# Reading a minibinder interface on a uracil DNA glycosylase superfamily protein

The target is a uracil DNA glycosylase superfamily protein from Burkholderiaceae, possibly a single domain of it. The site consists largely of loops, with a few helical residues, and faces a 75-residue, three-helix minibinder.

Target sequence: MSDALHHLPSREIDARQGRPAPCSFEVDLRDHCDTPAGVPYLRPFSRNRNWKTASVFIIGDNPSTPLRNEFDDFDDYWTALTQNIEKFDDAYKSKRLDGKATRTTLNTKKLSNLIGPEHCLVTNTCWVPTPESDTISAPERRRDQAQLKKLIGFCRPKVLFVYGSKAIEFANKAYNLTLDPYVPPAEQDYTAEGMRVFAFPHLSGLGIKAGKTFQPDTDLPVFAQRIKNCLS

Starting binder: MTEEQAKALQEGILKDIKKTIKNGSDDELYEVLNRAKDILETLKKKGPNVPEEALKLLEENIEKVREEIERRKKQ

Computed backbone of the complex, before any changes:
Amino acid sequence: MSDALHHLPSREIDARQGRPAPCSFEVDLRDHCDTPAGVPYLRPFSRNRNWKTASVFIIGDNPSTPLRNEFDDFDDYWTALTQNIEKFDDAYKSKRLDGKATRTTLNTKKLSNLIGPEHCLVTNTCWVPTPESDTISAPERRRDQAQLKKLIGFCRPKVLFVYGSKAIEFANKAYNLTLDPYVPPAEQDYTAEGMRVFAFPHLSGLGIKAGKTFQPDTDLPVFAQRIKNCLS
Amino acid sequence: MTEEQAKALQEGILKDIKKTIKNGSDDELYEVLNRAKDILETLKKKGPNVPEEALKLLEENIEKVREEIERRKKQ
């Protein structure tokens, strides 16, 4: 109990004692994600209690499952997304079309588990939830890409892992990179703004010629080890 | 992107489209549709190295995925 010599006003003392005000960034992020009536809420990341301190961002295109009416209001949604993740998972499960996880979902989970899921934030360049990515407008994409760059700046992750053409294009534009996702995982050596950046063609494995190139069982462990090395 | 990488990418996605139309869930159809469109955009950006016949074949197979999605919606 080294008493801070810098005794704070009572308002700041109250915030410390269990009523923390949301920071201005989180207020802005919530305002961005709250949508007009009848429109699914934007999803800035897969539910995560540790989003503010995530060391690794895994970045794809957009979330697939729209959610809104499964929650009482936006505050209920945001609390589930960031704190009560079991409630979020229940709502998400209620909206699954046929219960089988996609290849992308399985491989994203595999990569996250290999790195340490407590370190990882699964996010996207666009936060509009839809299974039909081509219905997302260019203004919507630009809007959410700008907000994603702010989220990266706020969290200051040590690593970005980008997959698919939208995420690679985002990283190239935002950080002046020329990512080649076909460079072998062991050989990628990209950096930007103090972050290490890795690229992969897509976590679905779709479009990978059999026996030829990127295999989840071999490629993801190599990425994960290199990513973990960046965290120490 | 090399010409060999582009050919491998196209061959891979065409195979996955056929498998997914035959055996895939609704979610998997959307996944392969989105990925195939992504590959098409990638190949178009490398256009000098990619034959127009290859691009047209991929476009035709993307349309088959859309048709299968619409067929399932009508059931």
């Amino acid at each position: 109990m080294s008493d801070a010599l810098h005794h704070l006003p009572s308002r700041e003392i109250d915030a410390r004692q269990g009523r923390p005000a949301p920071c201005s960034f989180e207020v802005d992020l919530r305002d961005h994600c709250d949508t007009p009536a009848g429109v699914p809420y934007l999803r800035p990341f897969s539910r995560n209690r540790n989003w503010k301190t995530a060391s690794v961002f895994i970045i794809g295109d957009n979330p697939s499952t729209p959610l809104r009416n499964e929650f009482d209001d936006f505050d209920d949604y945001w609390t589930a997304l960031t704190q009560n993740i079991e409630k979020f998972d229940d709502a998400y499960k209620s909206k699954r079309l046929d219960g089988k996880a996609t290849r992308t979902t399985l491989n994203t989970k595999k990569l996250s588990n290999l790195i340490g899921p407590e370190h990882c934030l699964v996010t996207n360049t666009c936060w509009v939830p839809t299974p039909e990515s081509d219905t997302i407008s260019a203004p919507e994409r630009r809007r959410d890409q700008a907000q994603l760059k702010k989220l990266i700046g706020f969290c200051r992750p040590k690593v970005l892992f980008v997959y698919g053409s939208k995420a690679i294009e985002f990283a190239n534009k935002a950080y002046n990179l020329t990512l080649d996702p076909y460079v072998p995982p062991a050989e990628q050596d990209y950096t930007a703004e103090g972050m290490r950046v890795f690229a992969f063609p897509h976590l679905s494995g779709l479009g990978i010629k059999a026996g030829k190139t990127f295999q989840p069982d071999t490629d993801l462990p190599v990425f994960a080890q290199r990513i973990k090395n960046c965290l120490s | 992107m090399t010409e060999e990488q582009a050919k491998a990418l196209q061959e891979g996605i065409l195979k996955d489209i056929k498998k997914t139309i035959k055996n895939g869930s609704d979610d998997e159809l959307y996944e392969v549709l989105n990925r195939a469109k992504d590959i098409l955009e990638t190949l178009k950006k490398k256009g000098p190295n990619v034959p127009e016949e290859a691009l047209k074949l991929l476009e035709e197979n993307i349309e088959k995925v859309r048709e299968e999605i619409e067929r399932r919606k009508k059931q």

All structures and effects on binding here are computed predictions, not measurements. Each design is compared with the parent sequence, meaning the best so far. Mutations are always in the binder.

## 1. K73D

Binder Lys73, in helix 3, forms a salt bridge with target Glu132. What does reversing its charge do?

Result: Predicted affinity is far lower, and the model finds no reliable binding pose. Repulsion probably replaces attraction. The parent sequence stays.

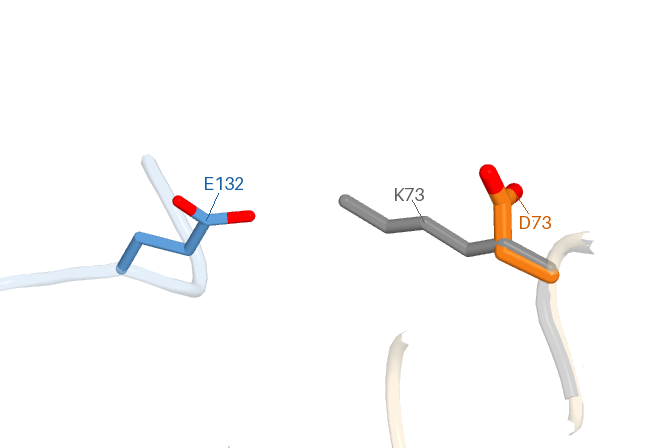
K73D is overlaid on the parent pose near Glu132, with the old side chain gray, the new one orange and target residues blue. Dashes in these pictures mark polar contacts in a single prediction; the text goes by what most predictions agree on, which may be fewer bonds.

## 2. K37F

Binder Lys37, in helix 2, lies against target Asp134 and pairs with its charge. How does phenylalanine compare?

Result: This design is much less likely to bind, by the model, and has no dependable pose. A neutral ring cannot form the salt bridge, which may explain the drop. Lys37 stays.

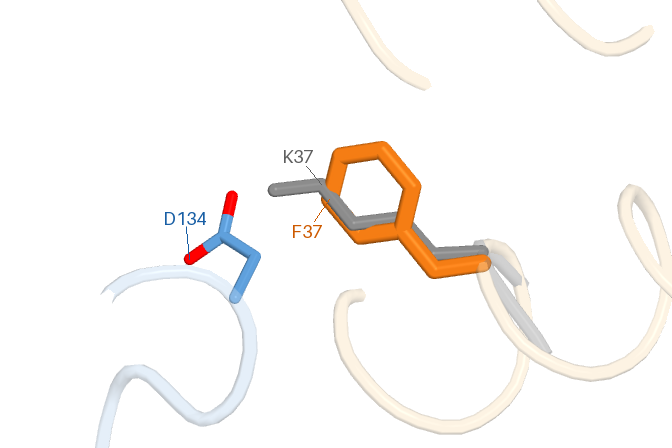
K37F is overlaid on the parent pose beside target Asp134.

## 3. M1I

The binder's terminal Met1 rests on target Tyr182. What happens with a branched side chain?

Result: Predicted affinity is about the same. Ile1 also meets Tyr182, so one hydrophobic residue seems to substitute for another. The mutation is not adopted.

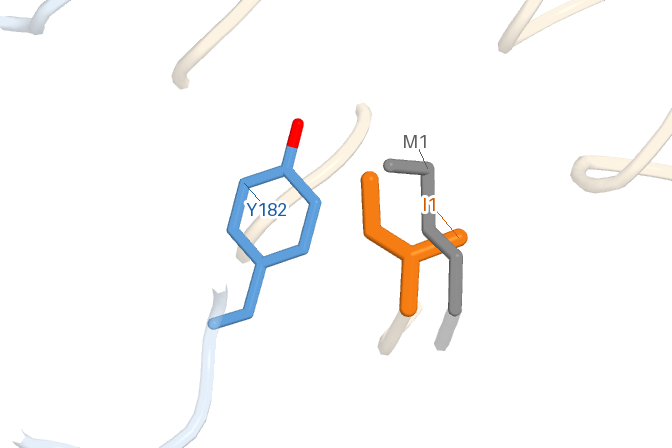
M1I is shown with target Tyr182.

## 4. D16I

Binder Asp16, in helix 1, touches target Leu206 and hydrogen-bonds to the Gly207 backbone. What does isoleucine do here?

Result: Predicted affinity is much lower, with no trustworthy pose. Isoleucine could suit a leucine neighbor, but its side chain cannot hydrogen-bond, which is the likely cost. Asp16 stays.

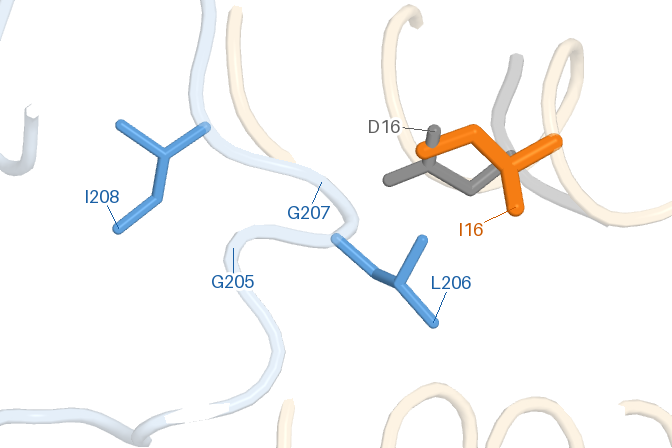
D16I is shown beside target residues Gly205 to Ile208.

## 5. Q5H + K15E + D27E + E31R

Binder Gln5 and Lys15, in helix 1, make no consistent target contact. In helix 2, Asp27 lies near the similarly charged target Asp98, while Glu31 touches target Thr102, Ser204 and Leu206 and hydrogen-bonds to Thr104. How does this combination fare?

Result: By the model, binding is far less likely, and the pose is uncertain. Losing Glu31's hydrogen bonds is a plausible cause, though the mutations cannot be separated. None is kept.

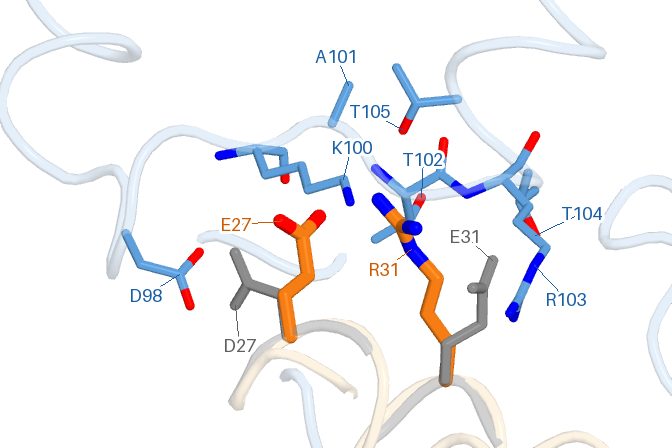
E31R and D27E are overlaid on the parent pose near target Asp98 and Lys100 to Thr105.

## 6. N34H

Binder Asn34, in helix 2, grazes target Pro131 and Ser133. What does histidine change?

Result: Predicted affinity hardly moves. His34 only brushes target Asp61 and Ser133, suggesting that neither side chain contributes much. Asn34 stays.

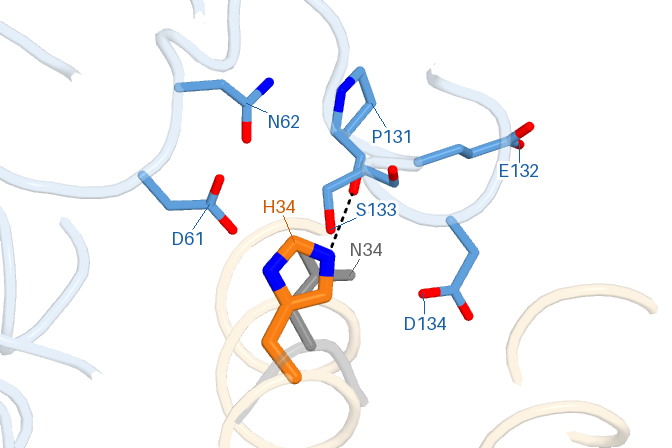
N34H is shown with target Asp61, Asn62 and Pro131 to Asp134.

## 7. V32A + D38R

In helix 2, binder Val32 contacts target Leu206, and Asp38 hydrogen-bonds to target Ser165. What follows from shrinking one and making the other long and positive?

Result: Predicted affinity is far lower, and no convincing pose emerges. Lost packing, a poor fit for arginine, or both could be responsible. The pair is dropped.

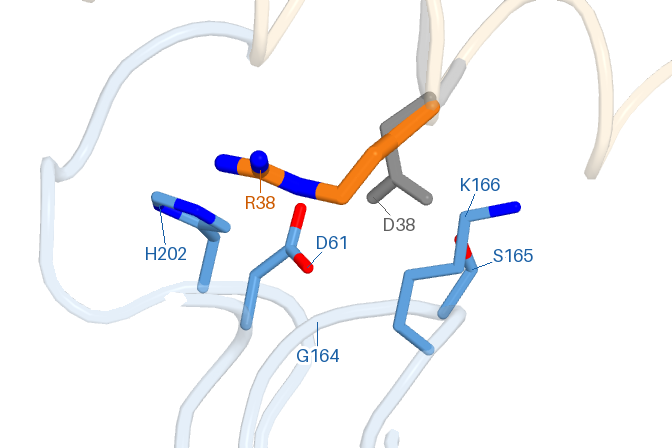
D38R is overlaid on the parent pose near target Asp61, Gly164 to Lys166 and His202.

## 8. D27A

Binder Asp27, early in helix 2, sits close to target Asp98. What does trimming it to alanine do?

Result: Predicted affinity is higher. Ala27 meets target Leu97 and hydrogen-bonds through its backbone to Asp98, and binder Tyr30 also reaches Leu97. Removing the repulsion probably lets the helix settle against this loop. This becomes the parent sequence.

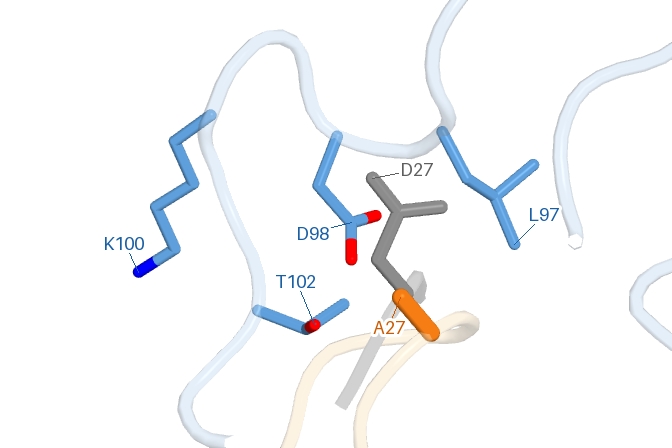
D27A is shown with target Leu97, Asp98, Lys100 and Thr102.

## 9. R35S + K46Y

In helix 2, binder Arg35 touches and hydrogen-bonds to target His202 and Leu206, while Lys46 only skims target Leu179. How do serine and tyrosine compare?

Result: The design is more likely to bind, by the model, and both mutations carry forward. Ser35 hydrogen-bonds to target Ser204 and still touches Leu206. Tyr46 hydrogen-bonds to the Leu179 backbone and lies against target Asp180, Pro181 and Tyr182. A small residue may fit better mid-helix while the ring extends the interface, but neither is tested alone.

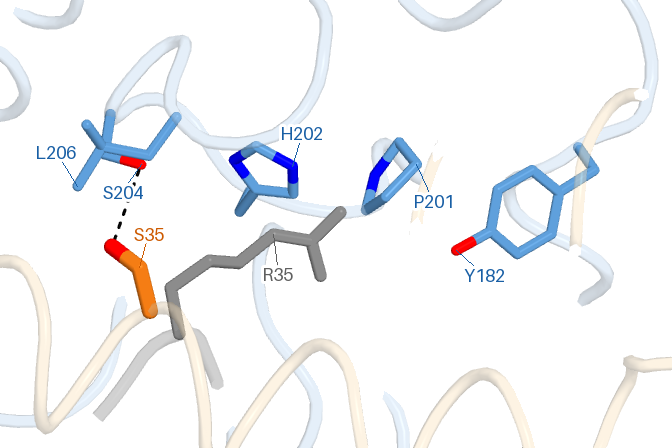
R35S is shown with target Tyr182, Pro201, His202, Ser204 and Leu206.

## 10. E31K + L33A + E41Q + K73G

In helix 2, binder Glu31 hydrogen-bonds to target Arg103 and Thr104, Leu33 grazes target Asp134, and Glu41 touches target Ser165. Lys73, in helix 3, pairs with target Glu132. What is the joint effect?

Result: The model gives much lower affinity and cannot place the binder reliably. Losing Glu31's hydrogen bonds or Lys73's salt bridge could each explain this. The parent sequence stays.

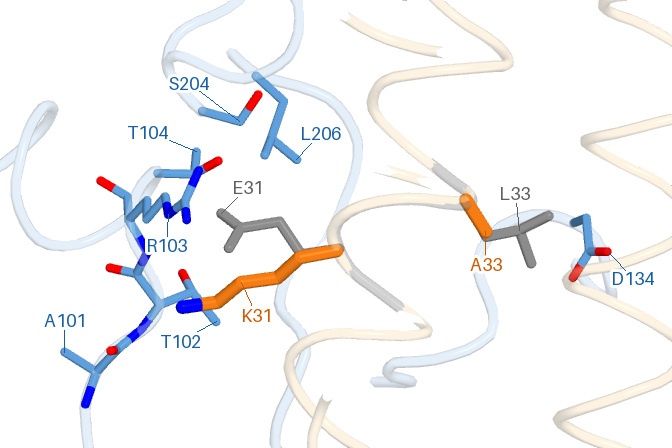
E31K and L33A are overlaid on the parent pose near target Ala101 to Thr104, Asp134, Ser204 and Leu206.

## 11. I13Y

Binder Ile13, in helix 1, rests against target Leu206. What does an aromatic ring do there?

Result: Predicted affinity is essentially unchanged. Tyr13 touches target Leu206 and Gly207, while binder Val32 loses Leu206 and Ile39 gains it. The packing seems merely redistributed, and Ile13 stays.

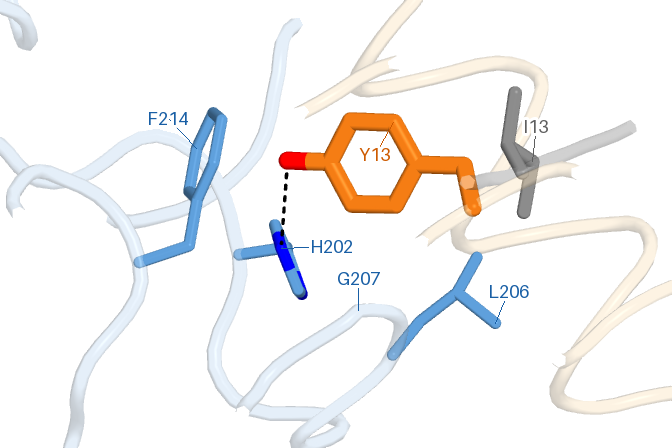
I13Y is shown with target His202, Leu206, Gly207 and Phe214.

## 12. M1N + K19F + A27N + D38N

Binder Met1 touches target Tyr182, and Lys19, in helix 1, has no regular partner. In helix 2, Ala27 meets target Leu97 and Asp98, while Asp38 touches target Gly164 and hydrogen-bonds to Ser165. How does this set compare?

Result: The design is about as likely to bind, by the model, and is not adopted. Asn1 and Phe19 make no lasting contact, and Asn27 only grazes the target. Asn38 hydrogen-bonds to the target's Ser165 and Pro201 backbones, so position 38 may need compact polarity more than charge.

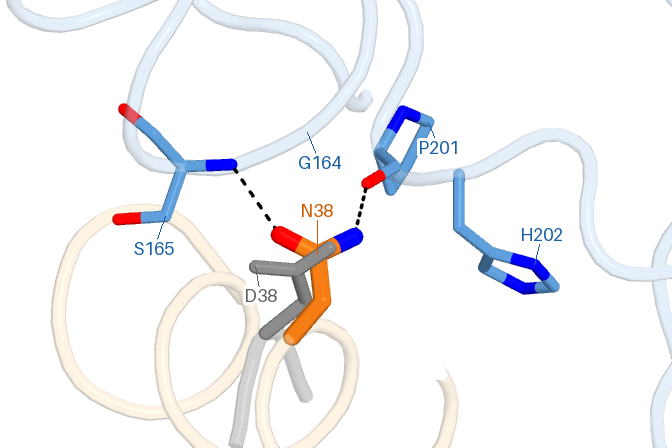
D38N is shown with target Gly164, Ser165, Pro201 and His202.

## 13. M1I

Binder Met1 still rests on target Tyr182. What does isoleucine do in the current parent sequence?

Result: This time predicted affinity is higher, and Ile1 carries forward. It touches target Tyr182 and Phe214, while binder Leu9 and Thr42 gain contacts nearby. The contrast with design 3 suggests that the intervening mutations alter how this end packs.

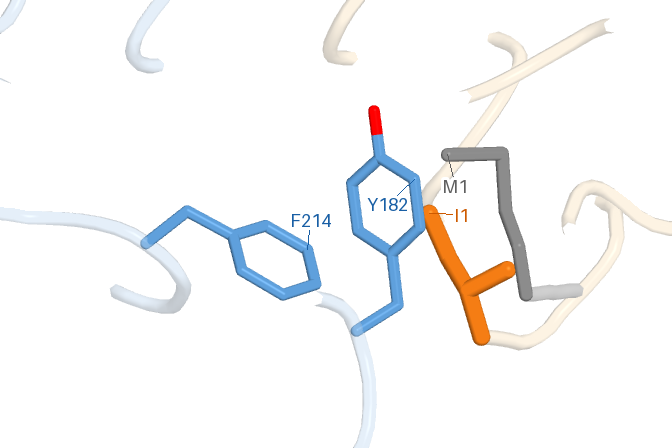
M1I is shown with target Tyr182 and Phe214.

## 14. S25N

Binder Ser25, in the loop before helix 2, hydrogen-bonds to target Asp98. How does asparagine compare?

Result: Binding is less likely, by the model. Asn25 touches Asp98 without the hydrogen bond, so serine's short hydroxyl side chain probably has the better geometry. Ser25 stays.

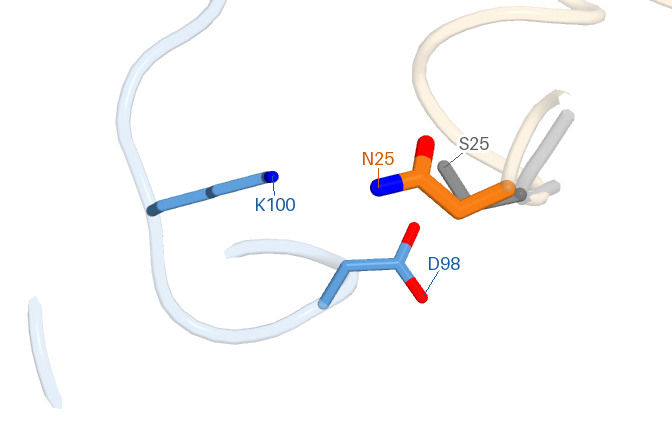
S25N is shown with target Asp98 and Lys100.

## 15. I1M + A8E + A27L + T42M

Binder Ile1 contacts target Tyr182 and Phe214, and Ala8, in helix 1, brushes target Gly207 and Lys209. In helix 2, Ala27 meets target Leu97 and Asp98, while Thr42 touches target Ser165 and Pro181 and hydrogen-bonds to Tyr182. What do these mutations do together?

Result: Predicted affinity is higher, and all four enter the parent sequence. Glu8 forms a salt bridge with target Lys212, and Leu27 extends to target Lys100 and Thr102. Met42 covers target Gly164, Ser165, Tyr182 and Pro201, while Met1 keeps only Tyr182. Charge pairing and fuller packing may both help, but their shares are unknown.

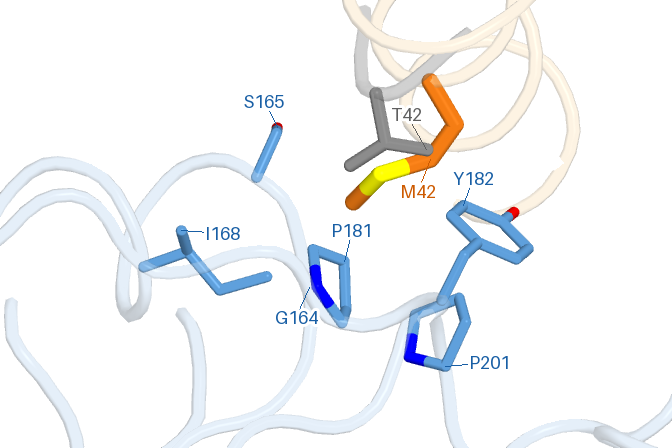
T42M is shown with target Gly164, Ser165, Ile168, Pro181, Tyr182 and Pro201.

## 16. L9F

Binder Leu9, in helix 1, lies against target Ile208. What happens with phenylalanine?

Result: Predicted affinity is far lower. Phe9 meets target Tyr182 and Gly207 instead, and the binder loses Gln5's hydrogen bond to target Thr213 and Glu8's salt bridge. The ring may push helix 1 out of position. Leu9 stays.

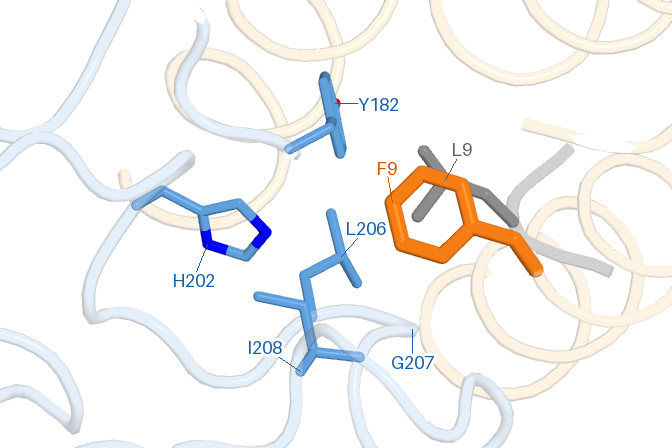
L9F is shown with target Tyr182, His202 and Leu206 to Ile208.

## 17. M42L

Binder Met42, in helix 2, spans target Gly164, Ser165, Tyr182 and Pro201. How does leucine fare?

Result: The model predicts similar affinity. Leu42 retains only Pro201, so methionine's wider reach appears dispensable, perhaps offset by new contacts elsewhere. Met42 stays.

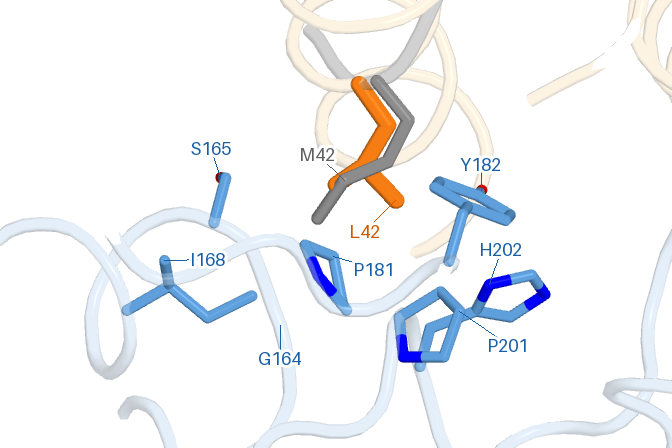
M42L is shown with target Gly164, Ser165, Ile168, Pro181, Tyr182, Pro201 and His202.

## 18. I13V + E31L + E41D + M42R

Binder Ile13, in helix 1, touches target Leu206. In helix 2, Glu31 hydrogen-bonds to target Arg103 and Thr104, Glu41 meets target Ser165, and Met42 lies by target Tyr182 and Pro201. What does this combination do?

Result: The design is much less likely to bind, by the model, and lacks a credible pose. Leucine cannot reproduce Glu31's hydrogen bonds, and arginine may fit poorly at 42, but neither cause is isolated. The parent sequence stays.

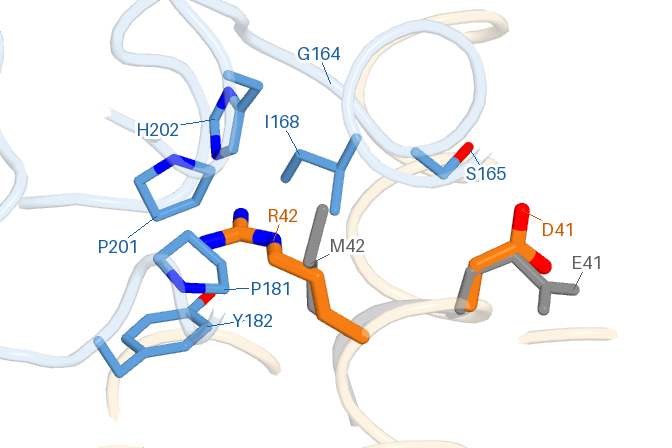
M42R and E41D are overlaid on the parent pose near target Gly164, Ser165, Ile168, Pro181, Tyr182, Pro201 and His202.

## What this target wants

Design 15 is the best overall, with far higher predicted affinity than the start and a confidently modelled interface. Its net mutations are A8E + D27L + R35S + T42M + K46Y.

Final binder: MTEEQAKELQEGILKDIKKTIKNGSDLELYEVLNSAKDILEMLKKYGPNVPEEALKLLEENIEKVREEIERRKKQ

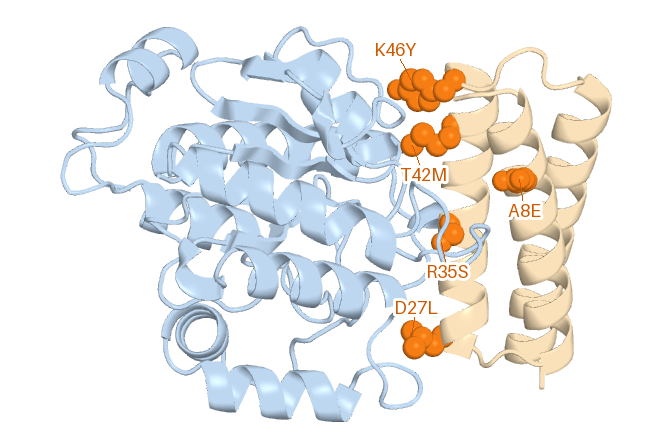
The final complex shows the target in pale blue, the binder in pale orange and side chains that differ from the start as orange spheres.

The predictions favor binder lysines at 37 and 73, facing target Asp134 and Glu132. They also favor hydrogen bonds from binder Asp16 to target Gly207 and from binder Ser25 to target Asp98. Binder Glu31, beside target Arg103 and Thr104, looks worth preserving, although it is only ever replaced alongside other mutations.

For packing, the model favors alanine or leucine at binder position 27, near target Leu97, and leucine at 9, against target Ile208. Methionine or leucine suits 42, and compact polar residues seem to suit 38. Binder Ser35, Tyr46 and Glu8 belong to favored combinations, without individual proof.

The predictions argue against acidic side chains at binder positions 27 and 73, phenylalanine at 9, and hydrophobic replacements for the polar contacts at 16 and 37.